How do you get a small protein to hold on to a surface that is part greasy helix, part strand with backbone groups to satisfy, and fringed with charges? That was the problem posed by this site on FabG, the 3-oxoacyl-[acyl-carrier-protein] reductase from Pseudomonadota. Every structure you will meet here, and every effect on binding, was predicted by computer rather than measured.

The target sequence: MQQQLEGALKACLNTTQAALPDMKHYRFGRIVNIGTNLVQNPVVPYHDYTSAKAALLAFTRTSAHELGQYGININMLSGGLLQTTDASKATPMEVFELIASSTPLRKVTTPEEFADAILLFLSPFSRAVTGQNLIVDGGLVKS

The starting binder, 92 residues long: DEEDEELEEEIEEALEEIQEFLRKIGEEDDDKEEAEAEVVDDDGGIIVVTFYVNIRNEEDEEEFFRLLKKFLKLLLKKGVDLTIVLMFKKPR

Co-folded model of the target and the binder:
Amino acid sequence: MQQQLEGALKACLNTTQAALPDMKHYRFGRIVNIGTNLVQNPVVPYHDYTSAKAALLAFTRTSAHELGQYGININMLSGGLLQTTDASKATPMEVFELIASSTPLRKVTTPEEFADAILLFLSPFSRAVTGQNLIVDGGLVKS
Amino acid sequence: DEEDEELEEEIEEALEEIQEFLRKIGEEDDDKEEAEAEVVDDDGGIIVVTFYVNIRNEEDEEEFFRLLKKFLKLLLKKGVDLTIVLMFKKPR
Repeated sequence: MQQQLEGALKACLNTTQAALPDMKHYRFGRIVNIGTNLVQNPVVPYHDYTSAKAALLAFTRTSAHELGQYGININMLSGGLLQTTDASKATPMEVFELIASSTPLRKVTTPEEFADAILLFLSPFSRAVTGQNLIVDGGLVKS
Repeated sequence: DEEDEELEEEIEEALEEIQEFLRKIGEEDDDKEEAEAEVVDDDGGIIVVTFYVNIRNEEDEEEFFRLLKKFLKLLLKKGVDLTIVLMFKKPR
């Protein structure tokens, strides 16, 4: 557990710190961190992974609060199972079918659909949104 | 295996395409400021992608986002964790 917490949070912290001087100088920044819908609805025993993502969510909120004064927006997009990823290759077809049938949009979210959500938070269309977590899983998990 | 290697090559090519585009628009500016993309892999399996951009017009912004979507889609197909940082070198 401790190694996962330190690895995920440390990488995000180091990257944010490295970029911060330039973002402050230009008074503009957009940071998108990737989370998991397991934080809101844990259906598998991925204790280390889910705890690390919860810590990253907390960091997203606190850093957004501190850094907004410099024109920096920091948000999280949380996903579930994505269609046709390397990680999904080991997932049985029955799980895909179950998730699709349980999801309001009646499909497993694709990498393209998730990328569109990332672009939204990098674009001017989200300029008033900071410190938020958006779940992008077709409505499977609501929070 | 072969499918993993092909995806990694596609990711690298997509990143190079972004880097070439950013370099080209930087050469066309009086500033001649460089734009770059950086990928960092850490022990936690998180890939960080940082973009430093100086985009002056709507057409270049649209092209940047088109290339970025292509790149992000490939990264998401690989199933990696991401943190994405977008900066403009000069405020728009």

The binder laid its third strand along target residues 30 to 34, and its second helix against the target helix around Ile118 and Leu119. This was the first lead, and each design was made from the current lead and compared with it.

## Design 1

We begin with Thr50Ser, Ile84Glu and Leu86Phe, which left computed binding about the same. Both third-strand positions gave up target Leu122: Glu84 hydrogen-bonded to target Thr15, and Phe86 settled against target Thr15, Thr16 and Ile31. Binder Val85 took over the backbone bond to target Val32, suggesting that the strand had shifted. Ser50, in the second strand, made no lasting contact. The lead stayed.

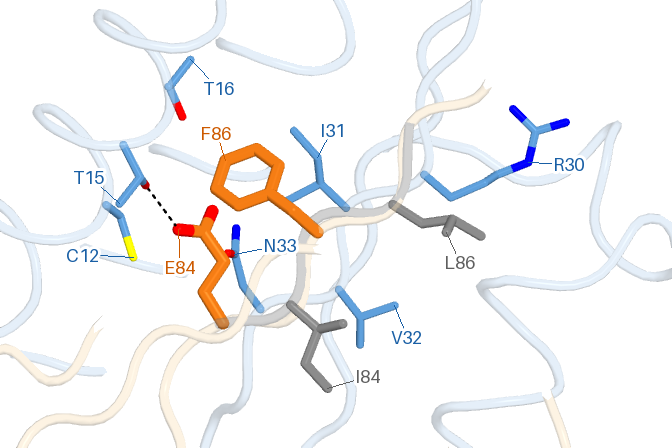
Ile84Glu and Leu86Phe near target Thr15, Thr16, Ile31 and Val32, with old side chains gray, new ones orange and target residues blue. In every panel, a dashed line is a polar contact in that particular model; the description keeps to bonds found in a majority of the models.

## Design 2

With Leu72Pro, Leu82Phe and Lys89Arg, predicted binding hardly moved. Pro72, in the second helix, kept target Ile118 but exchanged Leu119 for Ala115. Phe82 lost a backbone bond to target Ile34 while packing against it and Ile118, which may have compensated. Arg89 still lay against target Tyr26. None was kept.

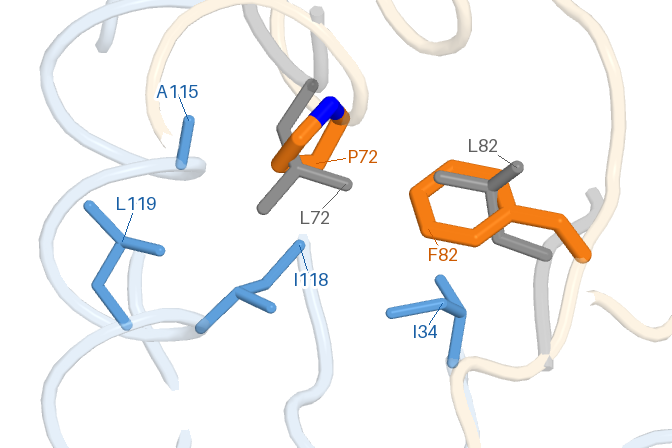
Leu82Phe and Leu72Pro with target Ile34, Ala115, Ile118 and Leu119.

## Design 3

Asp42Phe, Lys69Leu and Val85Pro sent computed binding sharply down. The binder's helical Lys69 had formed salt bridges with target Glu112 and Asp116; leucine offered only nonpolar contact, with target Ala115 and Leu119. Pro85 still touched target Ile31, but proline fits poorly in a strand. Either could have been costly, and Phe42, now against target Gly7, could not be ruled out.

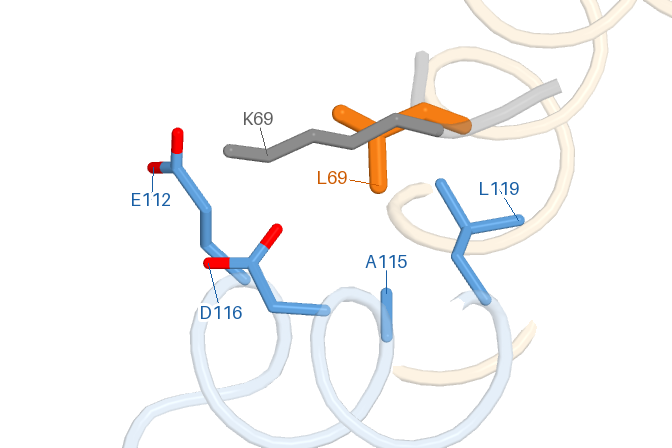
Lys69Leu with target Glu112, Ala115, Asp116 and Leu119.

## Design 4

Lys32Glu, Tyr52Phe and Lys73Ile together made predicted binding stronger. Phe52, in the second strand, kept target Asp22 and added Tyr26, perhaps packing more readily without the hydroxyl. Ile73, in the second helix, kept target Glu112 but left Pro111. The binder's loop residue 32 had no steady contact either way. No one mutation could claim the gain, and all three entered the current lead.

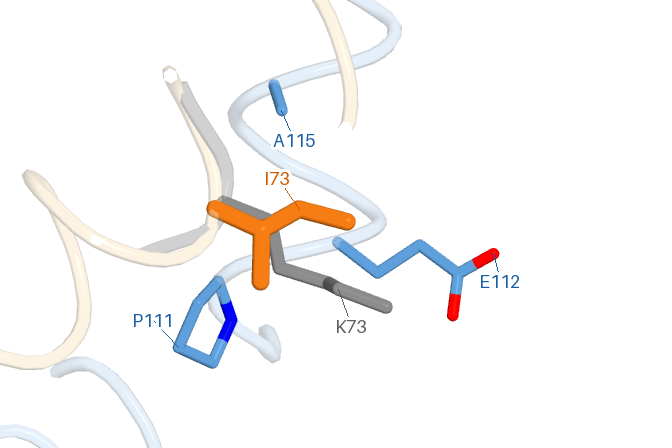
Lys73Ile with target Pro111, Glu112 and Ala115.

## Design 5

The pair Ile73Arg and Leu82Ser was expected to reduce affinity. Arg73 touched target Pro111 and Glu112 without forming a salt bridge. Ser82 retained the backbone bond to target Ile34 but lost the packing there, and binder Ile84 came off target Leu122. Thinner nonpolar contact was a possible cause, though neither mutation was isolated. The lead stood.

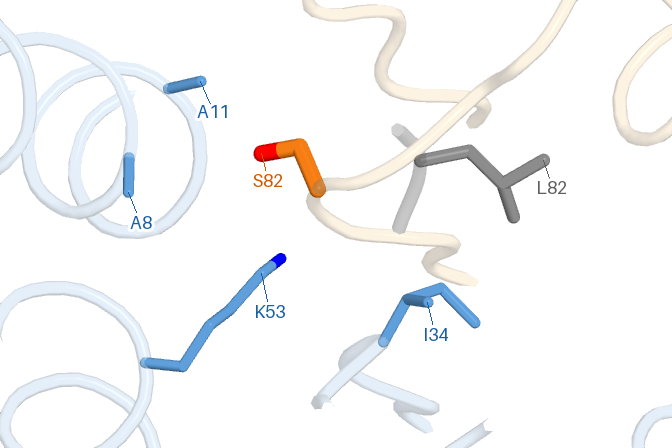
Leu82Ser with target Ala8, Ala11, Ile34 and Lys53.

## Design 6

Met87Leu and Lys90Arg made little difference to computed binding. At the end of the third strand, the shorter Leu87 held target Met23 but no longer reached Ala19. In the loop beyond, Lys90 had only grazed target Tyr26, so arginine had little to lose. Both were set aside.

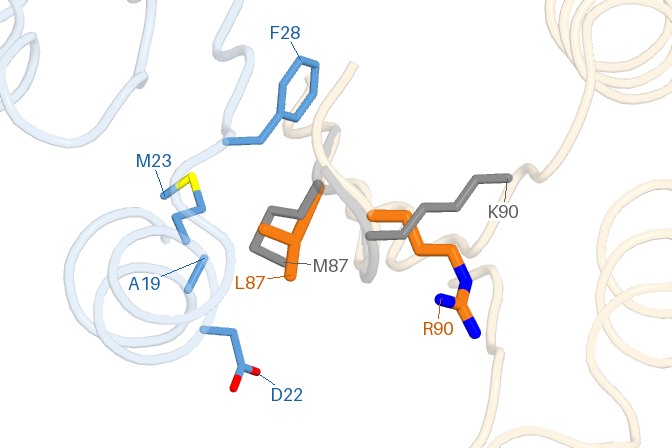
Met87Leu and Lys90Arg with target Ala19, Asp22, Met23 and Phe28.

## Design 7

After Asp42Glu and Ile84Glu, predicted binding was much as before, and the lead was retained. Glu42, in the first strand, lost target Ala11. Glu84 again left target Leu122, this time hydrogen-bonding to target Thr16, while binder Val85 picked up target Val32 and Ile118. The strand seemed to accommodate the charge by rearranging.

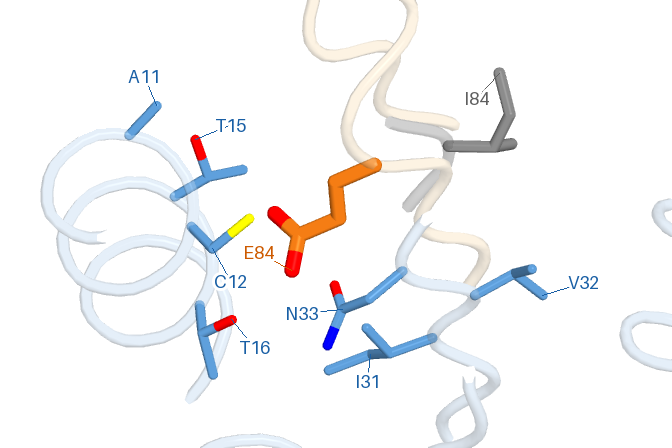
Ile84Glu near target Cys12, Thr16, Ile31 and Asn33, with the old binder laid onto the new pose.

## Design 8

Val48Phe with Arg92Leu was not expected to alter affinity appreciably. In the second strand, Val48 had touched target Thr15, and the larger ring added target Ala11 and Cys12. But binder Phe52 lost target Asp22, and the terminal Leu92 found no partner. Extra bulk brought no clear gain, so neither was adopted.

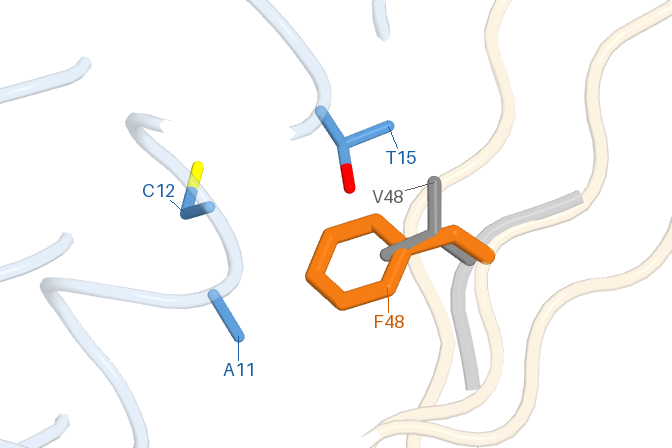
Val48Phe with target Ala11, Cys12 and Thr15.

## Design 9

For Leu72Pro, Phe88Thr and Arg92His, predicted binding was far weaker. Pro72 lost both target Ile118 and Leu119, touching only Ala115. Thr88 stayed against target Phe28, and His92 merely brushed target Tyr26. Recall that this proline was tolerated in design 2, where Ile118 remained covered. Its cost may therefore have depended on its neighbours. The lead held.

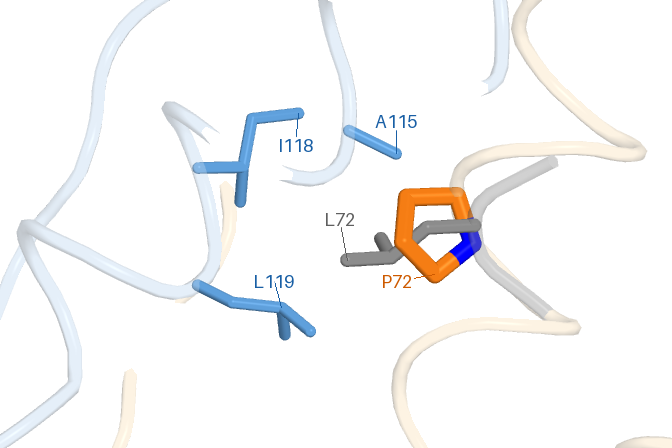
Leu72Pro with target Ala115, Ile118 and Leu119.

## Design 10

Computed binding went up with Phe52Leu and Phe88Lys. Leu52 kept target Tyr26 and let go of Asp22. Lys88, in the third strand, lay against target Phe28 as phenylalanine had, presumably through its hydrocarbon stem. Neither spot seemed to need an aromatic partner, but the contacts did not explain the gain. This became the current lead.

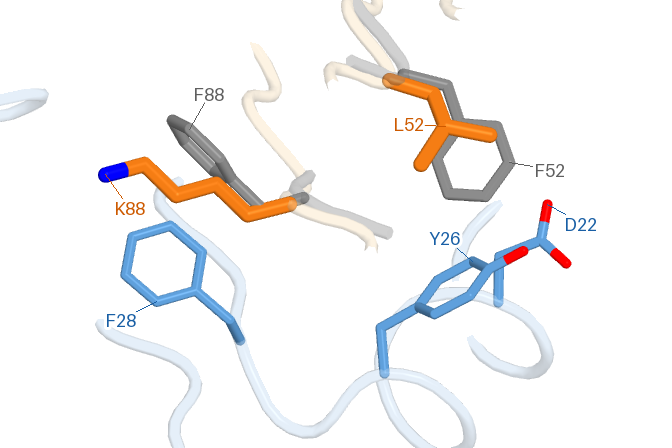
Phe52Leu and Phe88Lys with target Asp22, Tyr26 and Phe28.

## Design 11

Val40Ala and Lys77Met left predicted binding essentially level. Binder position 40, in the first strand, had no steady contact before or after. In the second helix, Met77 reproduced lysine's backbone hydrogen bonds to target Thr85 and its packing on Pro111, so the charge appeared dispensable. Neither was carried forward.

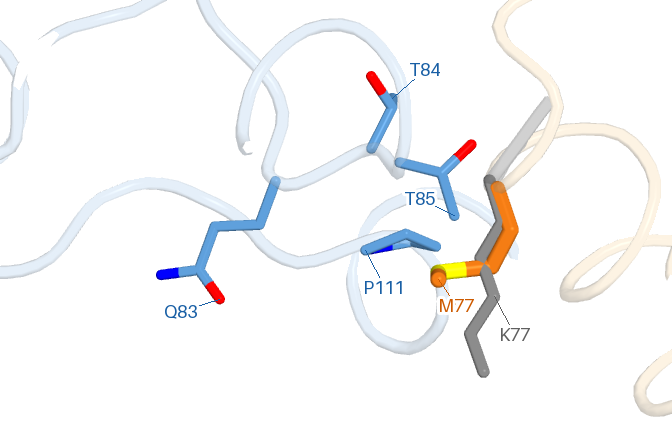
Lys77Met with target Gln83, Thr84, Thr85 and Pro111.

## Design 12

When Ile73Lys accompanied Lys77Met, computed binding again held steady, and so did the lead. The restored Lys73 touched target Pro111 and Glu112, just as isoleucine did in the current lead, and Met77 kept its contacts. This cast doubt on isoleucine as the source of the gain in design 4.

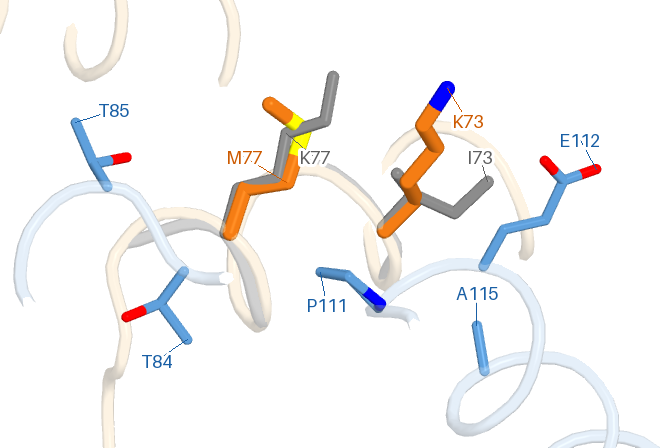
Lys77Met and Ile73Lys with target Thr85, Pro111, Glu112 and Ala115.

## Design 13

Leu82Ser and Lys88Arg had no clear effect on predicted binding and were dropped. Ser82 traded packing against target Ile34 for a backbone bond to it, while Arg88 stayed on target Phe28. Serine was thus tolerable here, so the loss in design 5 may have involved Arg73 or the different background.

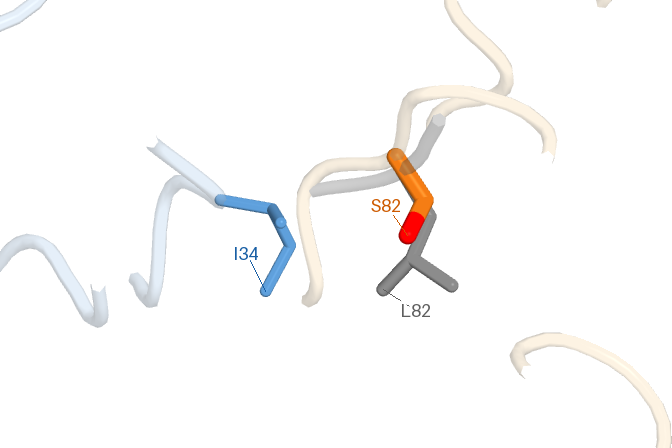
Leu82Ser beside target Ile34.

## Design 14

Leu72Tyr and Lys77Trp were expected to reduce affinity greatly. Tyr72 kept target Ile118 but lost Leu119. Trp77 packed against target Thr85 and Pro111, but the backbone hydrogen bonds were gone. Design 13 had lost those bonds at little cost, so I suspect that two large rings also disturbed the seating of the helix. Both were discarded.

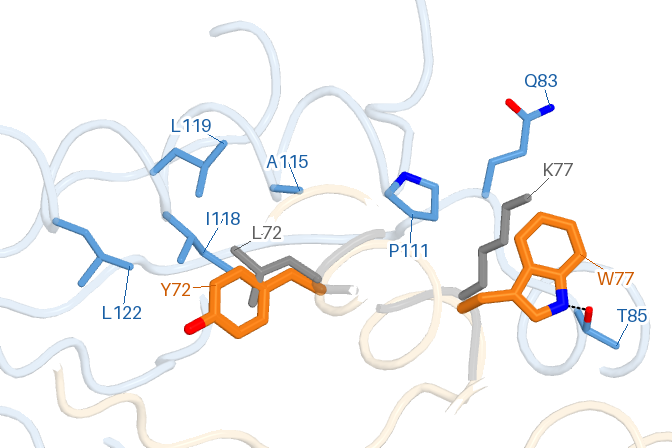
Lys77Trp and Leu72Tyr with target Thr85, Pro111, Ile118 and Leu119.

## Design 15

Predicted binding was weaker with Leu52Phe, Ile55Val and Lys69His, leaving the lead in place. His69 hydrogen-bonded to target Asp116, but both salt bridges vanished. That echoed design 3, as you might expect if this acidic patch preferred a full positive charge. However, Phe52 also lost target Tyr26 and may have shared the blame. The binder's loop residue 55 remained without a steady contact.

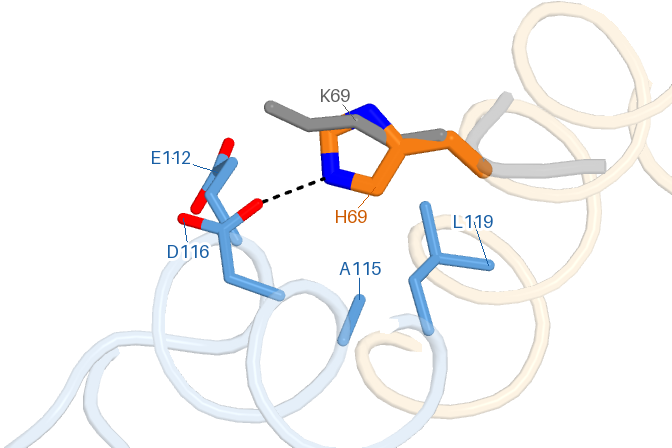
Lys69His with target Glu112, Ala115, Asp116 and Leu119.

## Design 16

With Val48Leu, Met87Lys and Lys89Leu, computed binding went down. Lys87 gained a salt bridge to target Asp22. Against that, Leu48 lost target Thr15, and both Leu89 and the unchanged Leu52 came away from target Tyr26. The new ion pair apparently could not offset the lost packing, and the lead remained.

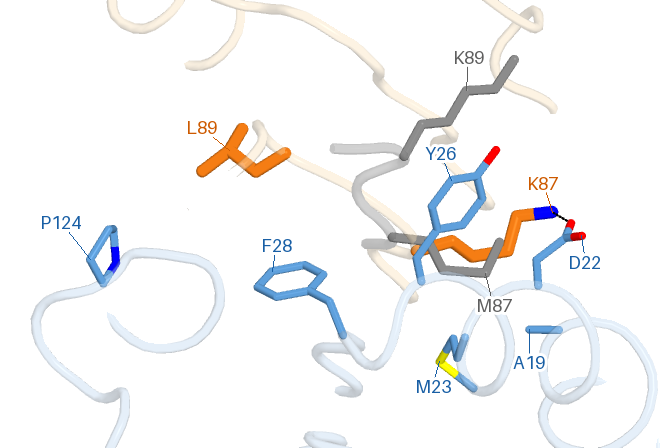
Met87Lys and Lys89Leu with target Ala19, Asp22, Met23 and Tyr26.

## Design 17

Lys77Ala, Leu86Phe and Lys88Arg produced no real shift in predicted binding. Ala77 lost target Pro111 but kept a backbone bond to Thr85, which needed no long side chain. Phe86 preserved the backbone bond to target Arg30 and contact with Leu122, adding packing on Arg30 and Phe28. Arg88 also lay on target Phe28. These were not kept.

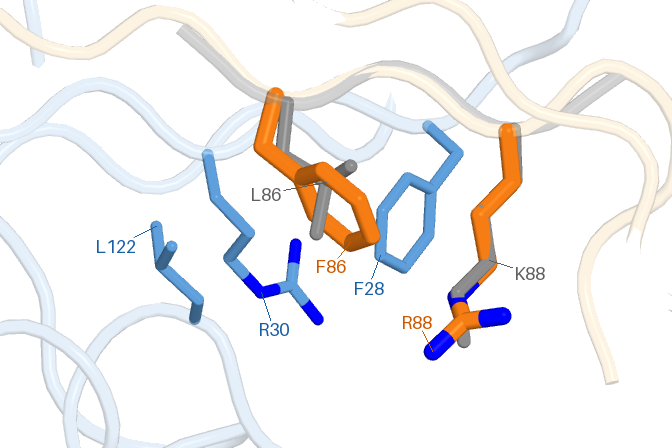
Leu86Phe and Lys88Arg with target Phe28, Arg30 and Leu122.

## Design 18

Asp42Met and Met87Pro made predicted binding much weaker. Met42 touched target Ala11 as aspartate had. Pro87, however, only skimmed target Asp22 and Met23, where methionine had packed. With its short ring and restricted backbone, this strand proline was the likelier cause, though it was not tested alone.

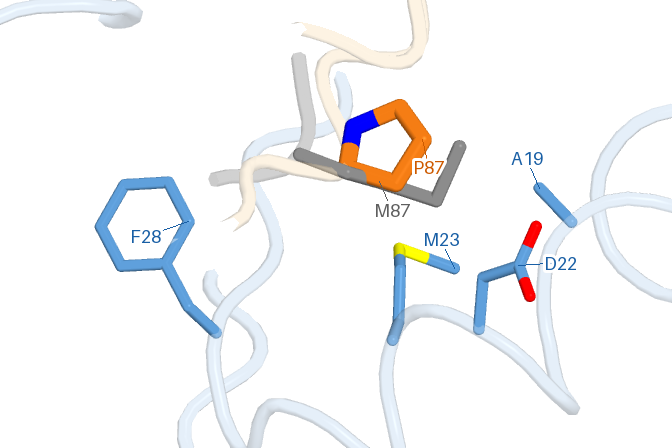
Met87Pro with target Ala19, Asp22, Met23 and Phe28.

## What the target wanted

The best design overall was design 10, predicted to bind more strongly than the start and with a confidently modelled interface. It carried Lys32Glu, Tyr52Leu, Lys73Ile and Phe88Lys.

Its sequence: DEEDEELEEEIEEALEEIQEFLRKIGEEDDDEEEAEAEVVDDDGGIIVVTFLVNIRNEEDEEEFFRLLKKFLILLLKKGVDLTIVLMKKKPR

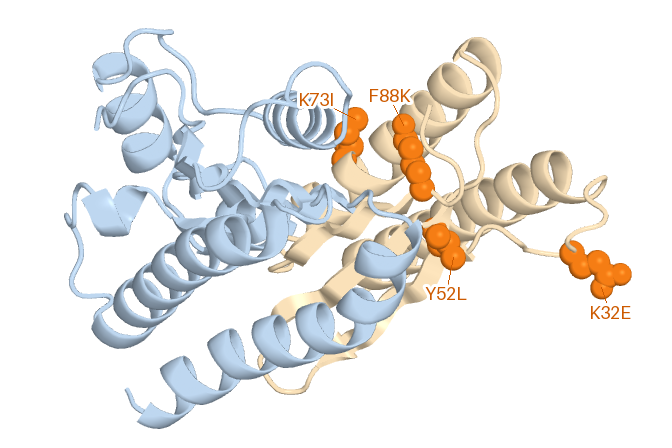
The whole final complex, with the target pale blue, the binder pale orange and side chains that differ from the start as orange spheres.

The predictions favored a binder strand paired with the target's, with Ile84 and Leu86 bonding to the backbone of target Val32 and Arg30. Alongside it, they favored a helix presenting nonpolar Phe65, Leu68, Leu72 and Leu76 to the target surface from Pro111 to Leu122, with a positive Lys69 for target Glu112 and Asp116.

At the edge, they favored binder Leu52 and Lys89 against target Tyr26, a side chain at binder 87 long enough to reach target Met23, and lysine or arginine at 88 against target Phe28. Binder positions 73, 77, 82 and 86 allowed some variety.

Since mutations always came in groups, the warnings remained inferences. The predictions argued against proline at binder 85 or 87, losing the charge at 69, and large rings at 72 and 77 together, and they made proline at 72 a gamble.